# Notebook: editing a two-helix face against a Bacillaceae PRD domain protein

The target was a PRD domain-containing protein from Bacillaceae, and the binder was a 91-residue minibinder. Single edits were tried one after another, each on the running best, and an edit was carried forward only if the new design was predicted to bind better.

Target sequence: MDASLKERIDLLHNTNQINDDIFHRLPDIFEKVEKFLDVKLTEENAGSFASHISVALQRISEKKAVTEIAAELETVIEKNPDFYQYAKQLLSENSGDVDINAEAAFITLYFCLLTGRENE

Starting binder sequence: MLALIHILLEQELDQLRNIVKQAKDKGPPSSKVIRRIFREFEKHLKAQMAIVKILMKRDPGNPDEYDDLFKALRKIYKRYQKIKEDFDELF

The two are predicted to dock like this:
Amino acid sequence: MDASLKERIDLLHNTNQINDDIFHRLPDIFEKVEKFLDVKLTEENAGSFASHISVALQRISEKKAVTEIAAELETVIEKNPDFYQYAKQLLSENSGDVDINAEAAFITLYFCLLTGRENE
Amino acid sequence: MLALIHILLEQELDQLRNIVKQAKDKGPPSSKVIRRIFREFEKHLKAQMAIVKILMKRDPGNPDEYDDLFKALRKIYKRYQKIKEDFDELF
């Protein structure tokens, strides 16, 4: 894990934005994302993504996942079904019965930004 | 994609607010890391505002849409300034 990304995640943990379970799972989650997208995650390209997915996992664990998919995101997930399916797979681990579809839509947008697919 | 960026900035802004709220309750943790996160957010936000301003001048085909987007980004910037002021007051 990038050292500056680790400092960001440490801060989220120390400010109670994420619980211990999520904190300890994040290195593996970032590695899975790097392999899936074939990118290196750094503070420069992925700071916002790292913060977003960390807090999204916390919302899911508290049964407070966002449930509404913004209209602007519907086109993104329709054009990127592979990213959307993987984002759902990634978030569904330990999600129980929580509806994670809207959270996965936001993650799909981040995948587009990380890979340069935003040039539609 | 440009219109979608402000949605992501609003969510990141909420995370900055939560960081400051926790710092008020328990004392600021690492001010160095928090200030870096604020700087990166501010850089990104200002870059998006500048891009929108350039597009308003170069692309006359849809000026009202760019104006609405710029106003949305300005509102995010004002809320960010308030959050940063709240953080600076902890010192």

Nothing here was tested at the bench: the structures, and every effect on binding, are a model's predictions.

## The site

The target offered a mostly helical surface with three kinds of ground. One was greasy, built from Leu73, Phe106, Leu109, Tyr110 and Leu113. The binder's Met1, Leu4, Ile5, Ile7 and Leu8 covered it. Next came a more mixed stretch, Ser48, Ser51, His52 and Val55, facing Gln11, Glu12 and Gln15 on the binder's first helix. Further along that helix, Ile19 and Gln22 met the target's Leu11, Thr15 and Asn16.

The binder's second helix lay over the target's Glu7, Arg8, Leu11 and Glu43. Val33 and Ile34 touched Leu11, Ile37 lay against Arg8, and Arg36 paired with both Glu7 and Glu43.

## Step 1: N18Y

N18Y gave a binder predicted to be on par with the running best, which stayed as it was. Asn18, on the first helix, had made only slight contact with the target's Gln17. Tyr18 rested on Gln17 more fully, but the binder's Gln22 lost its hydrogen bond to Asn16. The new contact and the lost bond may have roughly cancelled.

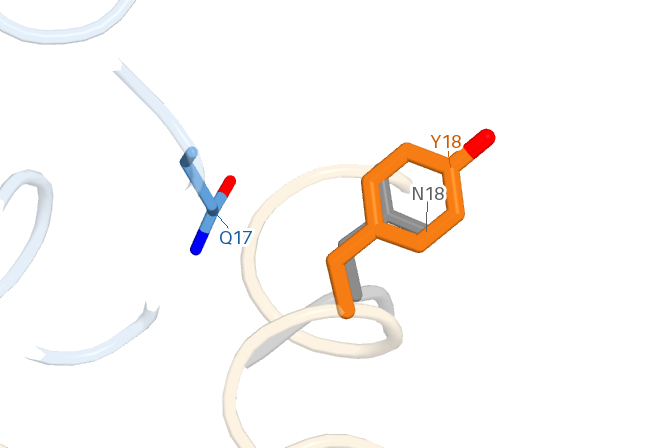
N18Y on the binder's first helix, old side chain gray and new one orange, with the target's Gln17 in blue. The close-ups each come from a single predicted structure, whose polar contacts are dashed; the description keeps to bonds found in a majority of the models.

## Step 2: V33N

Predicted binding affinity following V33N turned out much lower, and the edit was dropped. Val33, on the second helix, had sat against the target's Glu7 and Leu11. With Asn33 the model no longer settled on a trustworthy complex, so there were no new contacts to read. A likely reason is that asparagine is polar and gives Leu11 a poorer partner than valine does.

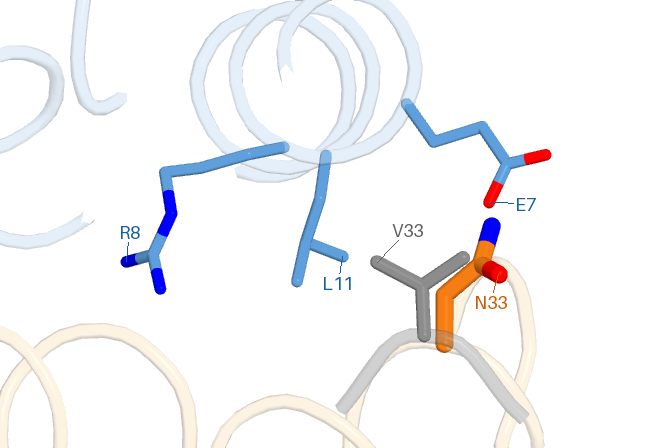
V33N on the binder's second helix, with the target's Glu7, Arg8 and Leu11.

## Step 3: R36Y

The outcome of R36Y was a complex predicted to be strongly destabilized, so the edit was not kept. Arg36 had formed salt bridges with the target's Glu7 and Glu43, and its side chain had hydrogen-bonded to the backbone of Ser4. The model gave no dependable placement for the tyrosine version. Tyrosine carries no positive charge, so it could not have replaced the pairing with two acids.

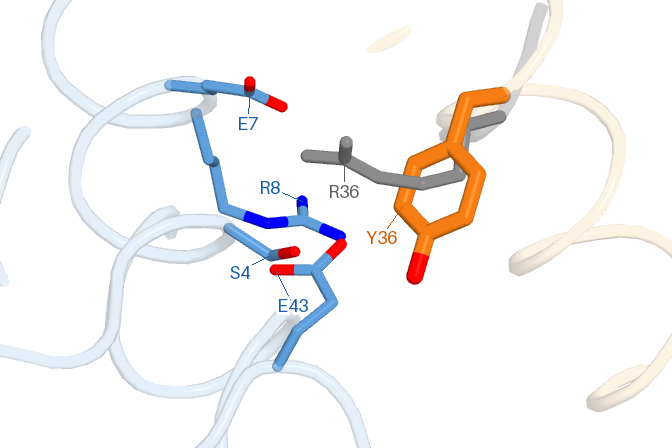
R36Y, with the variant laid onto the earlier design's pose, beside the target's Ser4, Glu7, Arg8 and Glu43.

## Step 4: I37D

The predicted effect of I37D on binding was strongly negative, and the running best was unchanged. Ile37, one residue along from Arg36, had lain against the target's Arg8. An acid beside an arginine might look attractive on paper, yet the model could not place this complex reliably. The site may need the greasy bulk of isoleucine more than it needs a charge.

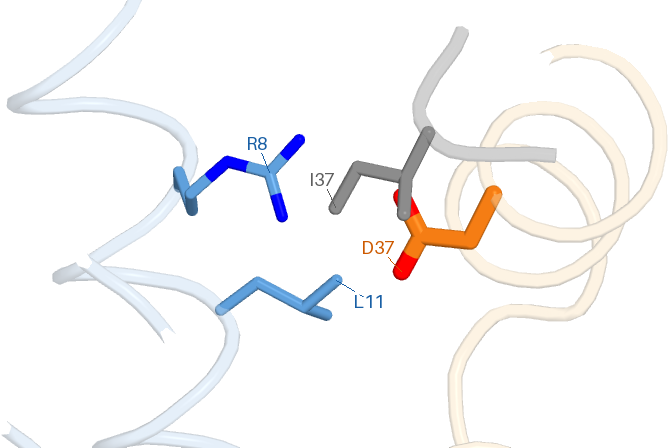
I37D on the binder's second helix, with the target's Arg8 and Leu11.

## Step 5: L8A

L8A gave a binder predicted to be about level with the running best, and it was not carried forward. Leu8 had touched the target's Phe106, Leu109 and Tyr110. The much smaller Ala8 kept only Phe106, while the binder's Asn18 gained a hydrogen bond to Gln17. Less contact would be expected to cost something, and the gain at Asn18 may have offset it.

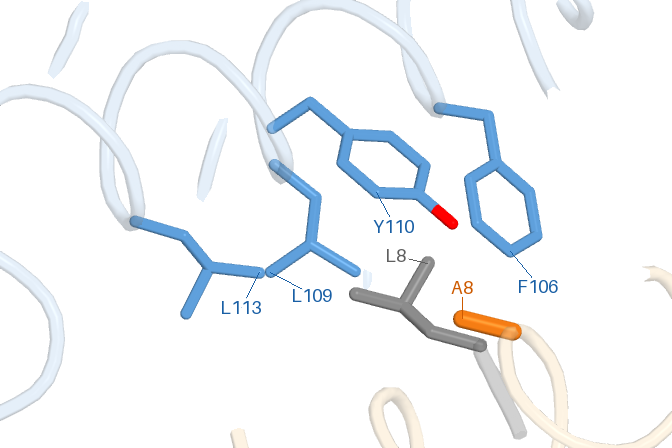
L8A on the binder's first helix, with the target's Phe106, Leu109, Tyr110 and Leu113.

## Step 6: L4Q

Predicted affinity following L4Q turned out essentially unchanged, so the running best stood. Leu4 had rested on the target's Glu72, Leu73 and Leu109. Gln4 kept Glu72 and Leu109 but exchanged Leu73 for Val76. Elsewhere, the binder's Met1 picked up Cys112 and Asn119, while Gln11 and Gln22 lost their hydrogen bonds to His52 and Asn16. With gains and losses so scattered, the even result cannot be pinned on residue 4 alone.

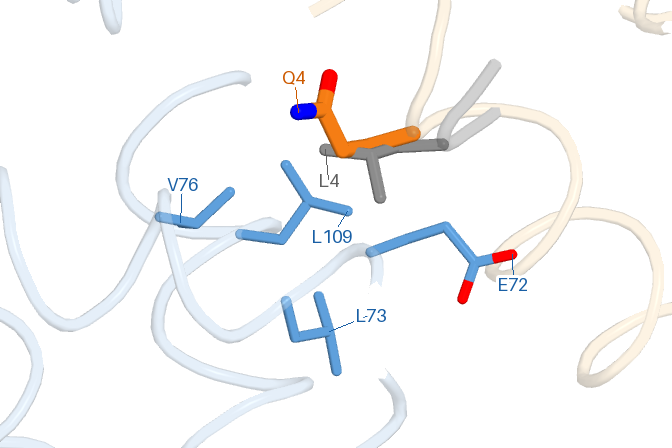
L4Q near the start of the binder's first helix, with the target's Glu72, Leu73, Val76 and Leu109.

## Step 7: I7Y

The outcome of I7Y was a complex predicted to be neither more nor less stable, and the edit was set aside. Ile7 had pressed against the target's Phe106. Tyr7 left that ring and lay on Ala70 instead. One modest contact replaced another, which may be why little changed.

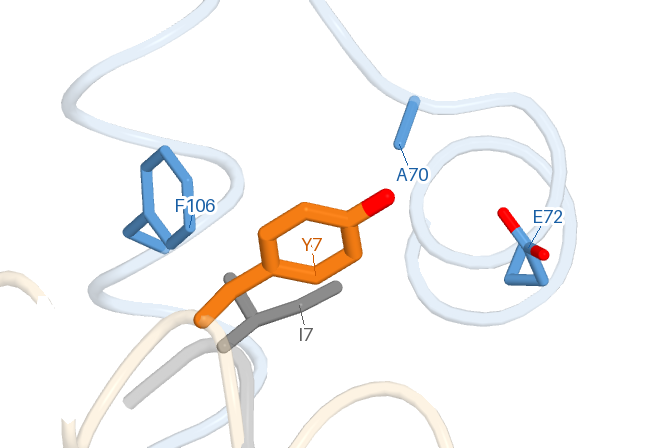
I7Y on the binder's first helix, with the target's Ala70, Glu72 and Phe106.

## Step 8: Q11M

The predicted effect of Q11M on binding was positive, and the edit was carried forward into a new running best. Gln11 had hydrogen-bonded to the target's His52 and touched Phe106. Met11 gave up the hydrogen bond but lay against both residues. Methionine is greasy and flexible, which plausibly suits a spot beside an aromatic ring better than glutamine does. The backbone of the binder's Met1 also gained a hydrogen bond to Glu72, which may have helped.

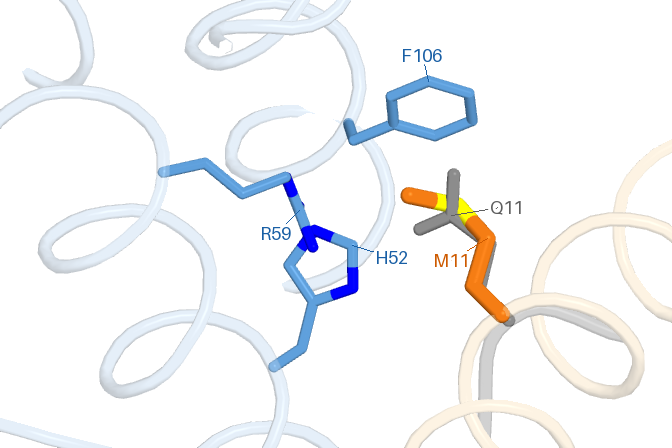
Q11M on the binder's first helix, with the target's His52, Arg59 and Phe106.

## Step 9: Q22D

Q22D, added to Q11M, gave a binder predicted to be tighter than the running best, and it was kept. Asp22 repeated what Gln22 had done, resting on the target's Thr15 and hydrogen-bonding to Asn16. The visible changes lay elsewhere. The binder's Ile19 reached Gln17, and its Glu40 formed a salt bridge with Arg8, though it also came close to Glu43, which has the same charge. The new salt bridge may account for part of the gain, but the contacts at residue 22 itself do not.

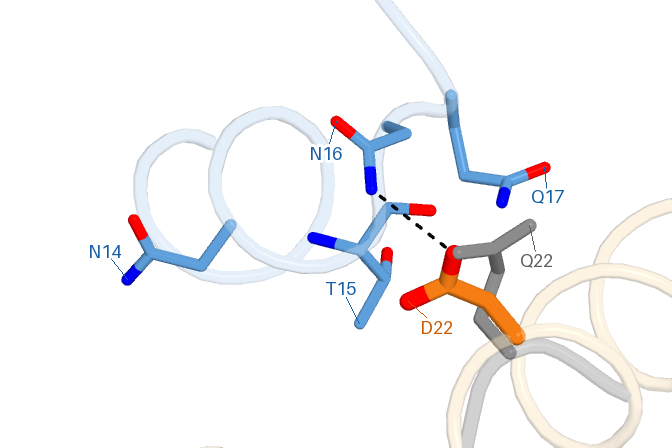
Q22D on the binder's first helix, with the target's Asn14, Thr15, Asn16 and Gln17.

## Step 10: I34H

Predicted affinity following I34H turned out much lower, and Q11M/Q22D remained the running best. Ile34, on the second helix, had covered the target's Leu11. His34 still touched it, and the binder's Ile19 and Ile37 now did too, but the binder's Pro29 lost both Leu11 and Thr15. Histidine is more polar than isoleucine and probably a worse match for leucine, even with the contact nominally intact.

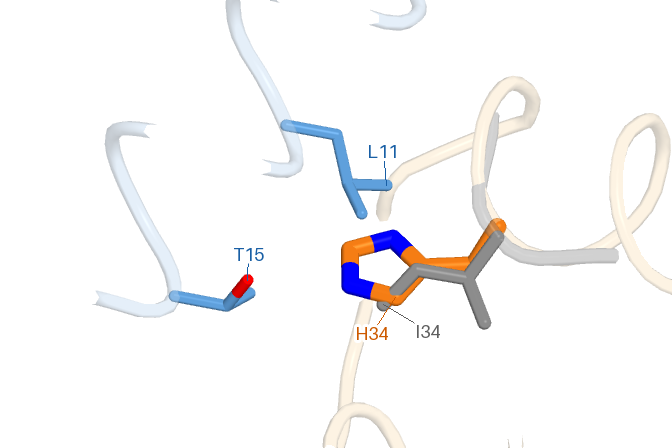
I34H on the binder's second helix, with the target's Leu11 and Thr15.

## Step 11: I37V

The outcome of I37V was a complex predicted to be as stable as before, so the running best stayed. Val37 still lay against the target's Arg8, as Ile37 had. The binder's Glu40 lost its salt bridge with Arg8, but also its uneasy closeness to Glu43. Valine is a slightly smaller side chain of the same greasy kind, which fits a neutral result.

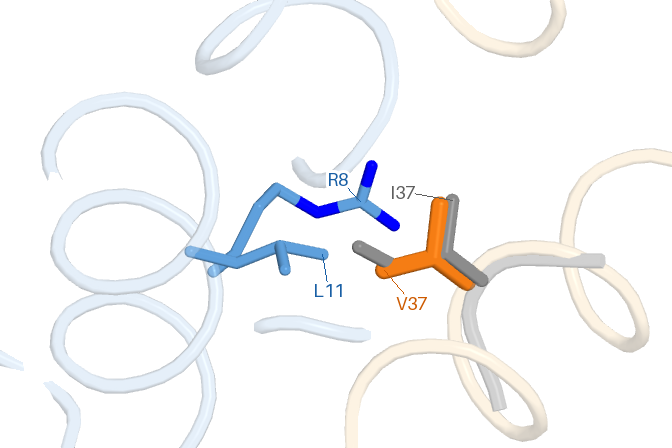
I37V on the binder's second helix, with the target's Arg8 and Leu11.

## Step 12: L4M

The predicted effect of L4M on binding was negative, and the edit was dropped. Met4 touched the same target residues as Leu4: Glu72, Leu73 and Leu109. Glu40 again lost its contacts with Arg8 and Glu43, but the same loss had accompanied the neutral I37V, so it is a weak explanation. The contacts leave this result unexplained.

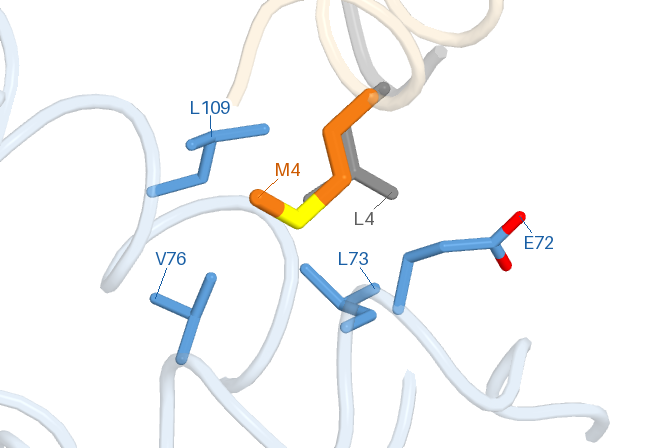
L4M near the start of the binder's first helix, with the target's Glu72, Leu73, Val76 and Leu109.

## Step 13: Q15I

Q15I gave a binder predicted to be tighter than the running best, and it was carried forward. In the design being edited, Gln15 lay against the target's Ser51 and Val55 without a hydrogen bond. Ile15 touched the same two residues. With no polar bond to give up, a greasy side chain was probably the better partner for Val55.

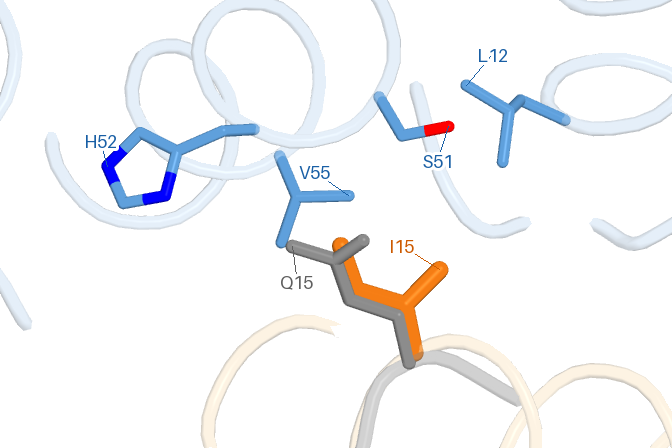
Q15I on the binder's first helix, with the target's Leu12, Ser51, His52 and Val55.

## Step 14: I37M

Predicted affinity following I37M turned out much the same, leaving Q11M/Q22D/Q15I as the running best. Met37 kept the contact with the target's Arg8, and the binder's Lys32 gained a salt bridge with Glu7. Like valine, methionine is uncharged and greasy, and the position seems to accept such swaps.

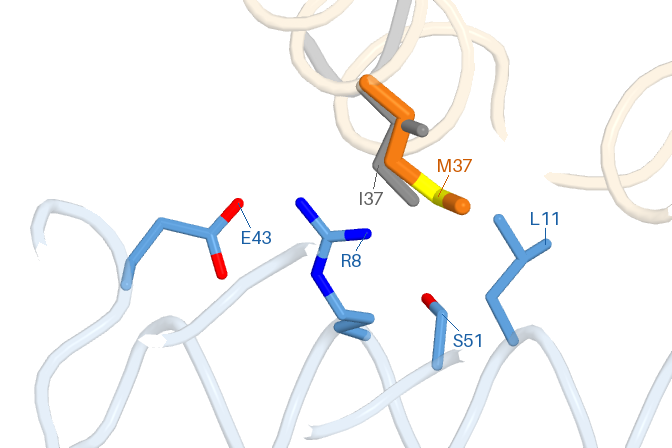
I37M on the binder's second helix, with the target's Arg8, Leu11, Glu43 and Ser51.

## Step 15: I37R

The outcome of I37R was a complex predicted to be less stable, and the edit was not kept. Arg37 paired with the target's Glu7 and Glu43 and touched Leu11, but it also placed a second positive charge near Arg8. Meanwhile the binder's Arg36 lost its hydrogen bond to the backbone of Ser4, and Pro29 lost Leu11. The new arginine probably disturbed an arrangement that Arg36 already served.

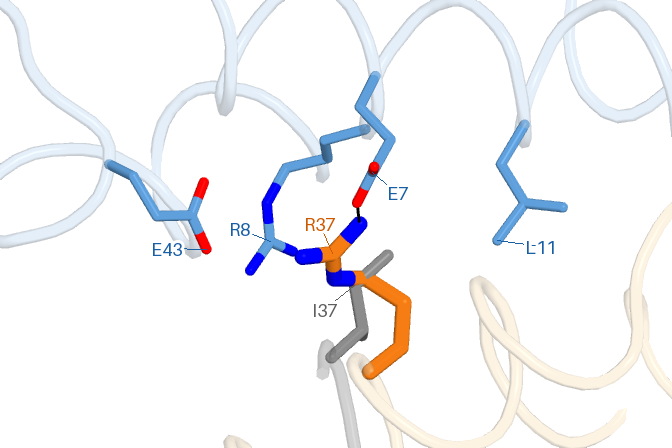
I37R on the binder's second helix, with the target's Glu7, Arg8, Leu11 and Glu43.

## Step 16: L4F

The predicted effect of L4F on binding was negative, and the running best was left alone. Phe4 kept the target's Glu72 and Leu109 but exchanged Leu73 for Val76. Met1 gained Leu113, while Ile19 lost Thr15. L4Q had made the same exchange at residue 4 without a predicted penalty, though in an earlier background, so the contacts do not settle the cause.

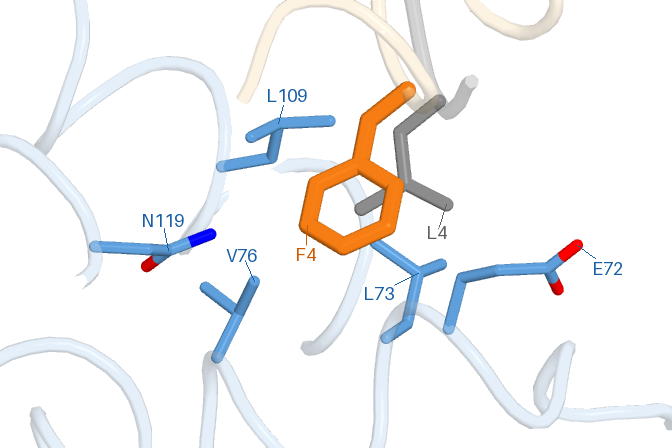
L4F near the start of the binder's first helix, with the target's Glu72, Leu73, Val76, Leu109 and Asn119.

## The design that remained

The overall best was the starting binder with Q11M/Q22D/Q15I, predicted to bind far better than the start.

Final binder sequence: MLALIHILLEMELDILRNIVKDAKDKGPPSSKVIRRIFREFEKHLKAQMAIVKILMKRDPGNPDEYDDLFKALRKIYKRYQKIKEDFDELF

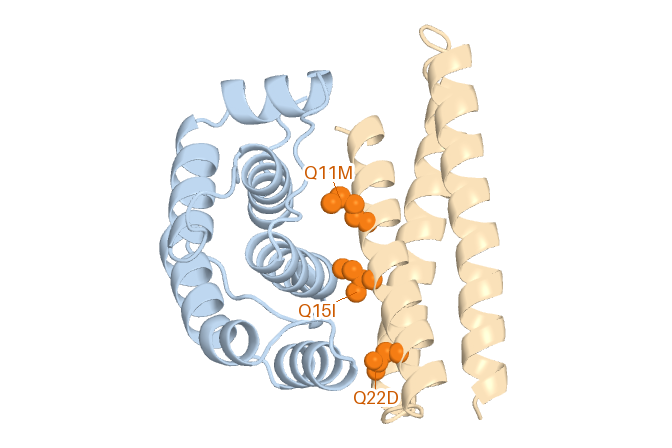
The whole final complex, target pale blue and binder pale orange, with the side chains that differ from the start shown as orange spheres.

## What this target wants from a binder

The predictions favor a first helix that is greasy where it meets the target's Phe106, His52 and Val55. Methionine at 11 and isoleucine at 15 were both favored over glutamine. Leucine at 4 is the safest choice: methionine and phenylalanine were predicted to be worse, and glutamine merely even. Positions 7 and 8 looked more forgiving, since tyrosine and alanine there changed little. At 22, aspartate was favored while keeping the hydrogen bond to Asn16, though the reason remains uncertain.

The second helix appeared less tolerant. Around the target's Leu11, the predictions favor valine at 33 and isoleucine at 34, and polar replacements there were costly. Position 36 calls for arginine, which answers Glu7, Glu43 and the backbone of Ser4 together; tyrosine, the only substitute tried, fared badly. Position 37 wants an uncharged, greasy side chain: isoleucine, valine and methionine were about equal, arginine was worse and aspartate much worse.

The main things to avoid, then, are polar side chains over Leu11, the loss of the positive charge at 36, and any charge at 37. Contact lists alone are also a poor guide: I34H and L4M kept their own contacts and were still predicted to bind less well.